How does a small protein grip a surface where acidic side chains lie among greasy and aromatic ones? Charged groups are costly to pull out of water unless they find partners, while nonpolar groups favor burial. That is the problem posed by our target, a HicB-like antitoxin domain-containing protein from the Terrabacteria group. Every structure and binding outcome here is a computational prediction, and none comes from an assay.

Target sequence: MTADERGHYSMVIEWEPQDRIFVVTVPELPGCRSHGETYEEALRQGREVIDLWLDAARDWGTPIPPPRYFDLGDDRAHTLSTPGAAPVGVQ

Starting minibinder, 88 residues: SEEEALERILRRLRRNLRPGSAVENIAVSQIEDLMRLRRLKSKIRAIKIIIRRFKKLVKHAASEEEAEAIREAIEELKELLEELEAQQ

The two are predicted to dock like this:
């Protein structure tokens, strides 16, 4: 699968402190995740797991969600995604 | 069968890895991804990738019990890879 066929899917790379590992998830693609010991490794693994997810979707004929594109309005979504009513994060 | 081998791997991982840990979640999701593939070439590519990922994941196991469960999964995936490559 070429880079163009991977589309422009989002990747979120987060540190998981208990297992001391970077976790990459792809918000548009349910269950699409991998890991890495560095940001760079997690990014590389994310690209590979997107390929696998898309292959599985094509094999089953499952609708492929479109990529989420950058939107200036998304800044508020990041602030509001943490549970709790106030802007102060609750973890 | 291949499906039976993957189901056995999945059961062993769920039994032996800390429930809810990132290690468990990553390992299980990658076997489930593999189970969804149908085409032989896609399966072969995925198994090679997952073996490489599991080798790195072993380093993050919280116990020898967890590390051994991941190593056993690697060995079973290698056996499955050889079987599938013979079909190619």
């Amino acid at each position: 699968m070429t880079a163009d066929e991977r589309g422009h899917y989002s990747m979120v790379i987060e540190w998981e402190p208990q297992d001391r590992i970077f976790v990459v998830t792809v918000p548009e693609l349910p269950g699409c995740r991998s890991h890495g010991e560095t940001y760079e490794e997690a990014l590389r693994q994310g690209r590979e797991v997107i390929d696998l997810w898309l292959d599985a979707a094509r094999d089953w004929g499952t609708p492929i969600p479109p990529p989420r594109y950058f939107d200036l309005g998304d800044d508020r979504a990041h602030t509001l995604s943490t549970p709790g009513a106030a802007p102060v994060g609750v973890q | 069968s291949e499906e039976e081998a993957l189901e056995r791997i999945l059961r062993r991982l769920r039994r032996n890895l800390r429930p809810g840990s990132a290690v468990e979640n990553i390992a299980v999701s990658q076997i489930e991804d593999l189970m969804r593939l149908r085409r032989l070439k896609s399966k072969i590519r995925a198994i090679k990738i997952i073996i490489r990922r599991f080798k790195k994941l072993v380093k993050h196991a919280a116990s020898e019990e967890e590390a051994e469960a991941i190593r056993e999964a690697i060995e079973e995936l290698k056996e499955l890879l050889e079987e599938l490559e013979a079909q190619q």

Each round makes substitutions in the binder and compares the result with the parent sequence, the best design so far.

## Round 1: R45T

What happens when R45T puts a short, polar side chain into helix 3?

Prediction: The substitution is expected to reduce affinity. Binder R45 forms a salt bridge, a pairing of opposite charges, with target D55, whereas threonine finds no lasting partner. Arginine's reach and charge probably both matter, so it stays.

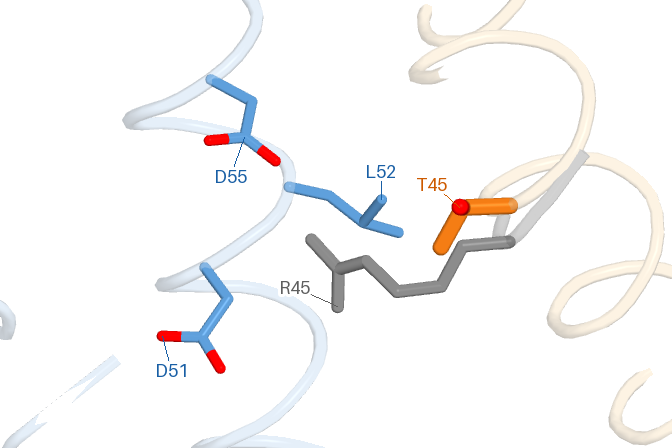
R45T beside target D51, L52 and D55, with the old side chain gray, the new one orange and target residues blue. The close-ups each come from a single predicted structure, whose polar contacts are dashed; some don't hold up in repeat predictions, and the text doesn't count them.

## Round 2: S42M

Does S42M, a longer side chain in the same helix, make a difference?

Prediction: The variant scores level with the parent sequence and is not kept. Serine only grazes target D55, while methionine rests against it. Binder R39 and R53 lose backbone hydrogen bonds, which may cancel any benefit.

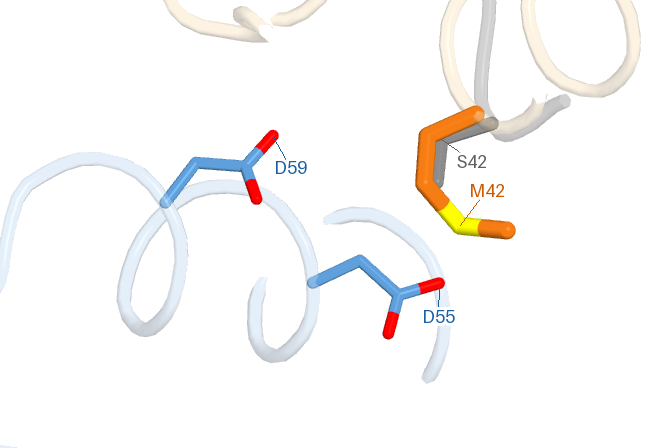
S42M near target D55 and D59.

## Round 3: R38H

What about R38H, in the loop between helices 2 and 3?

Prediction: Expected affinity is about unchanged, and R38 stays. Histidine still lies against target D59 and W60 and keeps the bond from its own backbone to D59, losing a hydrogen bond to that residue's backbone. Arginine's particular chemistry seems dispensable here.

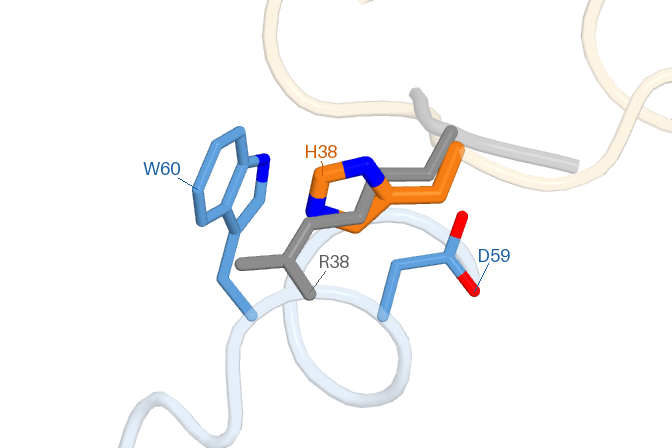
R38H beside target D59 and W60.

## Round 4: R18M

How does the loop before helix 2 respond to R18M?

Prediction: This design scores below the parent sequence. Methionine is long but uncharged, so the salt bridge to target D19 disappears and no stable contact replaces it. The binder also sits differently, suggesting that the bridge helps position it.

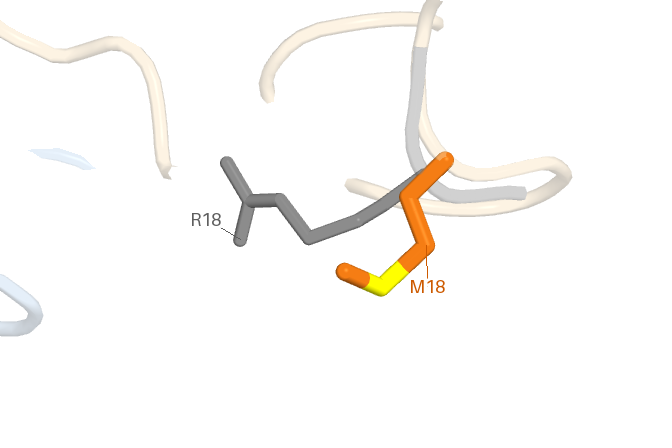
R18M, with the old binder laid onto the new pose and no target residue near enough to draw.

## Round 5: K56N

What follows when K56N removes a charge from helix 3?

Prediction: Little changes in computed affinity, and K56 remains. Lysine forms a salt bridge with target E41 but also sits near the positive target R44. Asparagine hydrogen-bonds to E41 instead, perhaps giving up attraction and repulsion in similar measure.

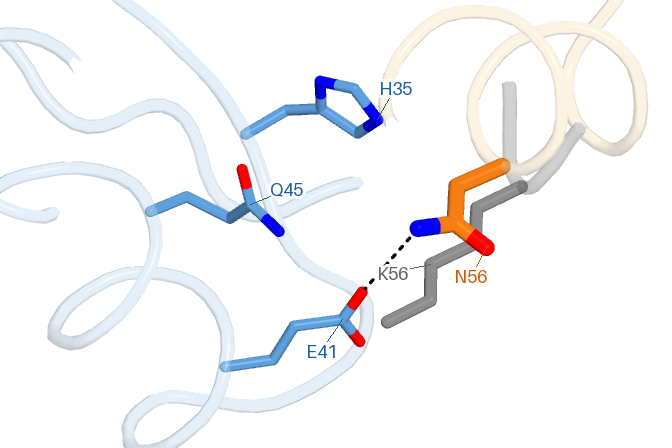
K56N with target H35, E41 and Q45.

## Round 6: R18K

And if R18K exchanges one positive side chain for another?

Prediction: Affinity is expected to fall sharply. The parent sequence has its salt bridge to target D19, but the variant cannot be placed reliably, so its contacts are unknown. Charge alone appears insufficient; arginine's longer reach and flat, hydrogen-bonding guanidinium group may be needed.

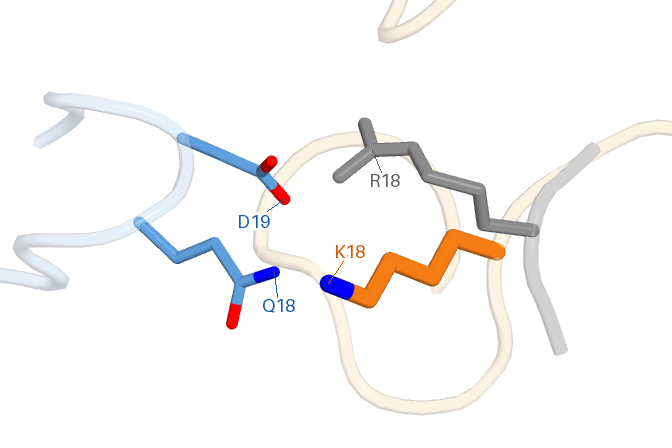
R18K laid onto the earlier design's pose, near target Q18 and D19.

## Round 7: D33L

What does D33L do by turning an acid in helix 2 into a hydrocarbon?

Prediction: It is expected to enhance affinity, and this design becomes the parent sequence. Aspartate hardly reaches target G31 and V49, whereas leucine nestles against target L52 and W53. Covering that nonpolar patch, while removing a negative charge facing an acidic target, plausibly explains the gain. Elsewhere, binder H60 gains a hydrogen bond to target E37, and binder Q30 loses its bond to target S34.

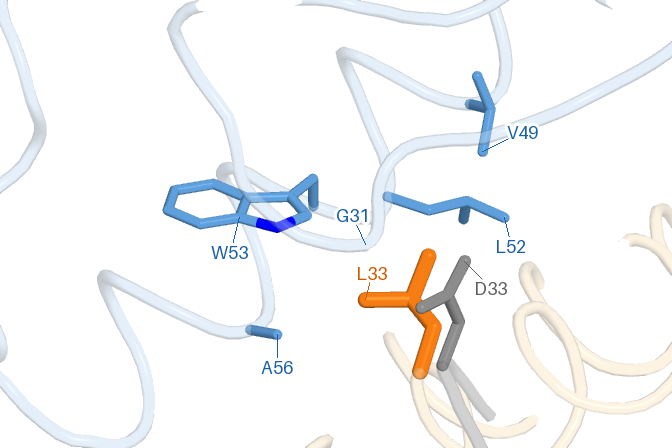
D33L among target G31, V49, L52, W53 and A56.

## Round 8: R18H and R38L

How do the loop substitutions R18H and R38L fare together?

Prediction: The pair scores below the parent sequence. Histidine loses the salt bridge to target D19, and leucine lets go of target D59 and W60, although binder R39 now touches W60. Earlier rounds make position 18 a suspect, but the two effects cannot be separated.

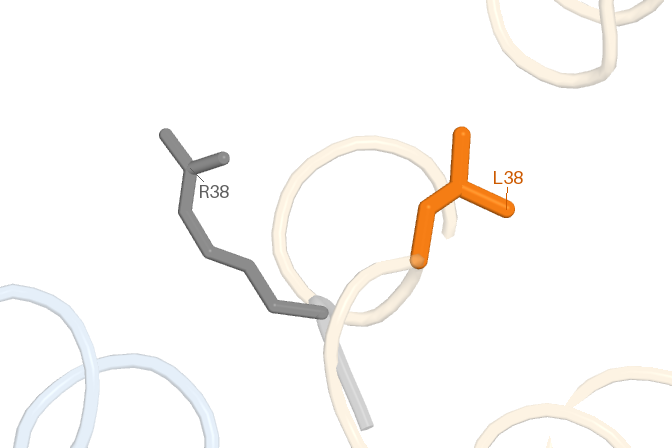
R38L, with the old binder laid onto the new pose and no target residue within drawing range.

## Round 9: R38Q and H60Y

Suppose R38Q comes with H60Y in helix 3: which way does the design move?

Prediction: Downward, as the combination is expected to reduce affinity. Glutamine keeps its contacts with target D59 but loses W60. Tyrosine still leans on target I21, yet lacks histidine's hydrogen bonds to target E37 and the backbone of D19 and R20. Either substitution could be responsible.

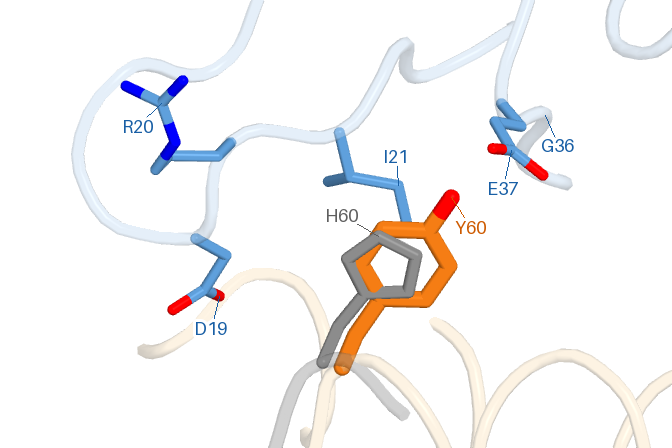
H60Y near target D19, R20, I21, G36 and E37.

## Round 10: L33R and R36N

What if L33R and R36N shift a positive charge along helix 2?

Prediction: The design scores far below the parent sequence. Before the change, binder L33 covers target L52 and W53, while binder R36 touches target A56 and bonds through its backbone to W60. Afterwards, no dependable arrangement emerges. A charge on the nonpolar patch is a plausible cause, though R36N may contribute.

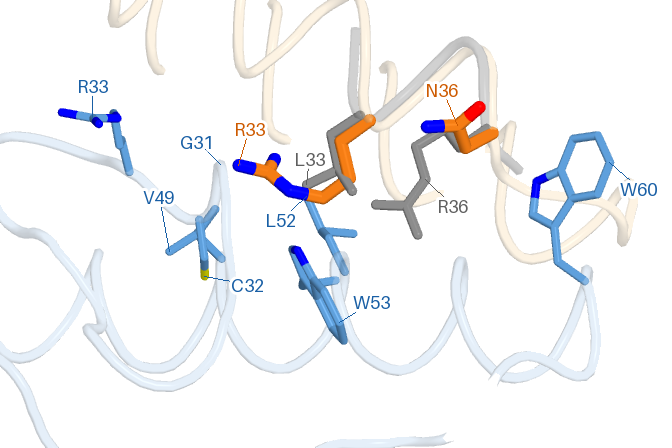
L33R and R36N laid onto the earlier design's pose, with target residues including V49, L52, W53 and W60.

## Round 11: K56R

Does the target distinguish lysine from arginine in K56R?

Prediction: Hardly, since the two designs score alike, and lysine stays. The salt bridge to target E41 persists, and the close approach to target R44 goes away. With asparagine also tolerated, this helix 3 position seems open to several polar partners for E41.

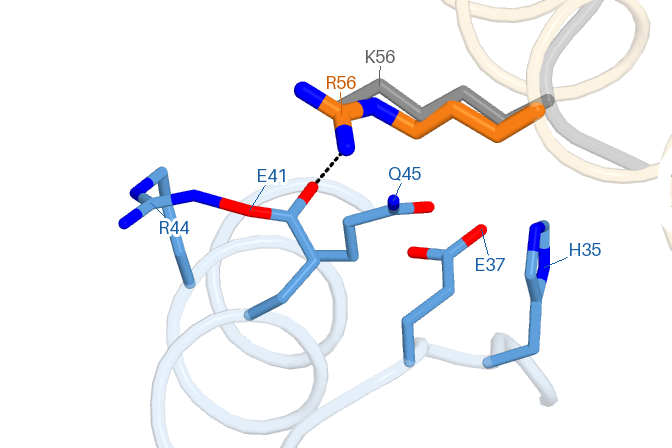
K56R with target H35, E37, E41, R44 and Q45.

## Round 12: S21N

What comes of S21N, just before helix 2?

Prediction: Expected affinity drops. Both serine and asparagine merely brush target D19. Elsewhere, binder Q30 regains its hydrogen bond to target S34, and binder R36 slips off target A56. These contacts do not clearly explain the loss.

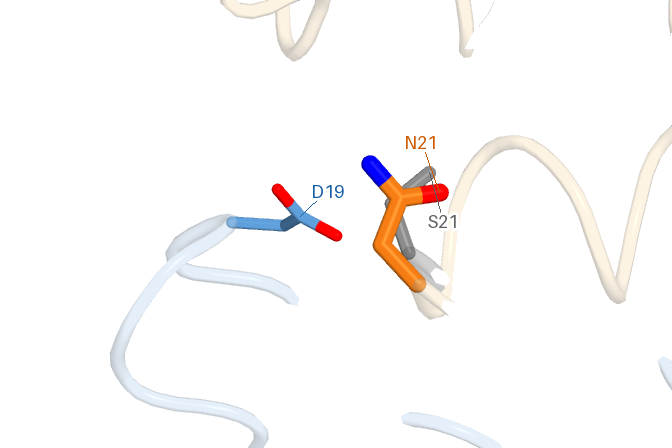
S21N beside target D19.

## Round 13: V23A

How does trimming helix 2 with V23A affect the binder?

Prediction: The variant roughly ties with the parent sequence and is set aside. Alanine gives up valine's packing against target D19 but retains the backbone hydrogen bond to it. That bond may matter more than side-chain bulk.

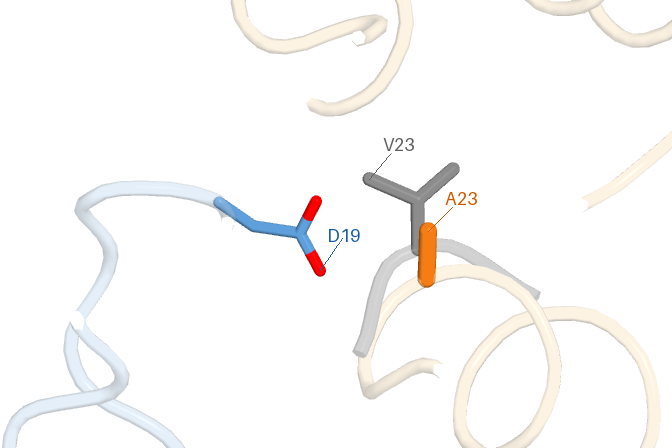
V23A beside target D19.

## Round 14: I26V and R38G

What happens when I26V shortens a helix 2 side chain and R38G removes one from the loop?

Prediction: Together they are expected to enhance affinity greatly, and both enter the parent sequence. Valine keeps isoleucine's contacts with target S34 and H35 and adds target V23. Glycine loses the packing against target D59 and W60 but preserves the backbone bond to D59. Binder A22 also reaches target I21, and binder Q30 bonds to target S34. A smaller side chain and a more pliable loop may let helix 2 settle better, but neither substitution is tested alone.

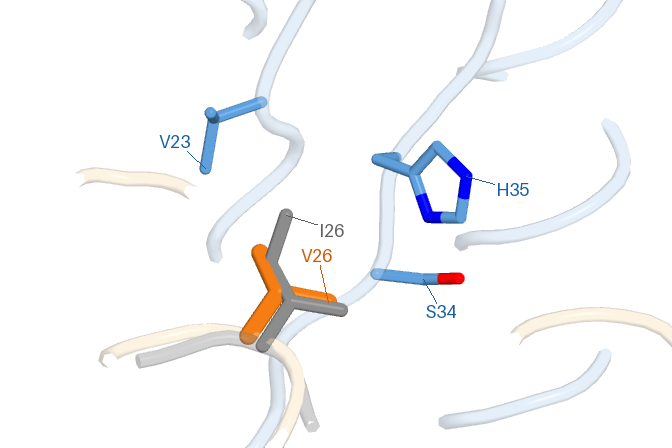
I26V against target V23, S34 and H35.

## Round 15: L33V and L37Y

How do L33V in helix 2 and L37Y in the following loop change the fit?

Prediction: A large loss of affinity is expected. Valine touches target W53 but no longer L52. Tyrosine keeps leucine's contacts with target D55 and A56 and adds a hydrogen bond to the L52 backbone, yet binder Q30, R36 and R53 lose hydrogen bonds. Poorer coverage of the nonpolar patch, the bulky ring, or both may unsettle the interface.

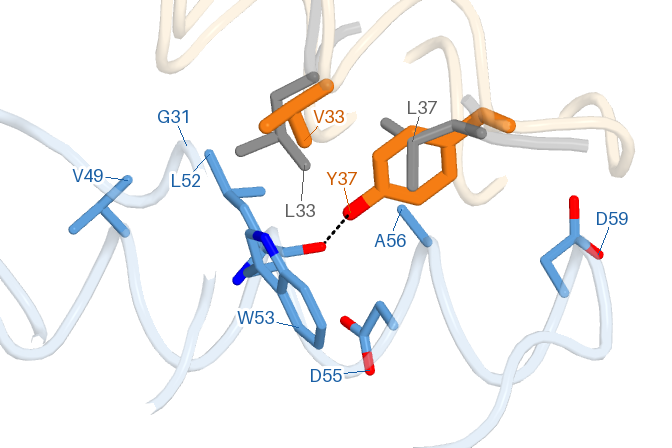
L37Y and L33V with target residues including L52, W53, D55 and A56.

## Round 16: R39V and R53N

What is the effect of replacing a loop arginine and a helix 3 arginine through R39V and R53N?

Prediction: Computed affinity holds about steady, and neither substitution is adopted. Valine loses the salt bridge to target D59 but keeps the packing and backbone bond. Asparagine retains a hydrogen bond to target Q45 while losing contact with H35 and E41. The lost contacts may be worth little, or the substitutions may offset each other.

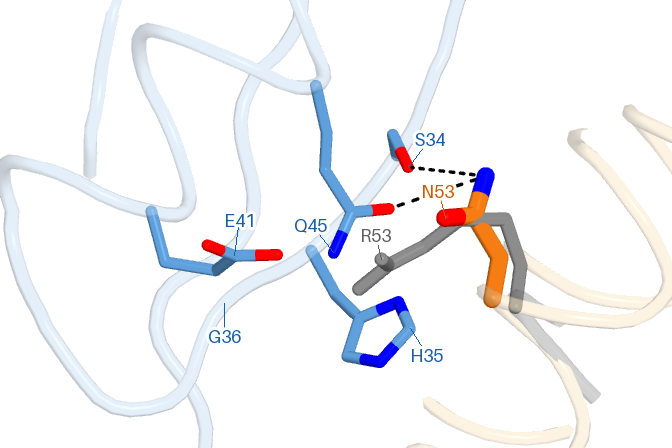
R53N near target S34, H35, G36, E41 and Q45.

## Round 17: R53S

How does a smaller polar residue, R53S, do on its own?

Prediction: It scores above the parent sequence and is carried forward. Arginine contacts target H35, E41 and Q45, whereas serine hydrogen-bonds to H35 through both backbone and side chain. Binder K56 also regains packing against target E41. A compact, well-placed hydroxyl may cost less to hold still than a long, flexible arginine.

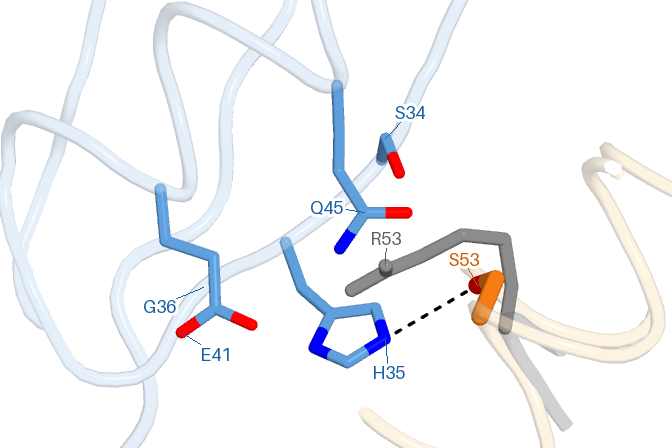
R53S near target S34, H35, G36, E41 and Q45.

## What does this target want?

The best design carries I26V, D33L, R38G and R53S. It scores far above the starting binder, and its interface is predicted with confidence.

Final sequence: SEEEALERILRRLRRNLRPGSAVENVAVSQIELLMRLGRLKSKIRAIKIIIRSFKKLVKHAASEEEAEAIREAIEELKELLEELEAQQ

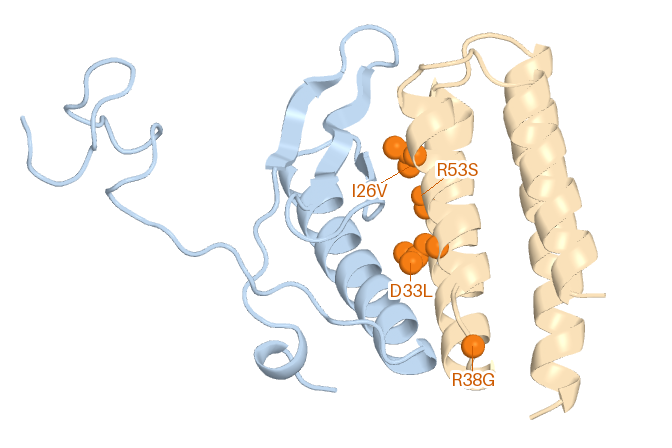
The final complex, with the target pale blue, the binder pale orange and side chains that differ from the start as orange spheres.

The predictions favor a nonpolar center: leucine at binder position 33 against target L52 and W53, with binder L37, A46 and I49 along the same target helix. Around it, they favor arginine at binder 18 for target D19 and at binder 45 for target D51 and D55. Near target H35, small residues do well: serine at 53 and, together with glycine at 38, valine at 26. Binder backbone groups at 22 and 23 hold target D19, and those at 38 and 39 hold target D59, while position 56 accepts several polar side chains.

The predictions argue against replacing binder R18, even with lysine, and against R45T and S21N. Disturbing binder L33, R36, L37 or H60 also looks risky, although those losses come from paired substitutions. Acidic as this target is, the modelled advantage lies in positive charge at particular places, with snug packing and short polar side chains between them.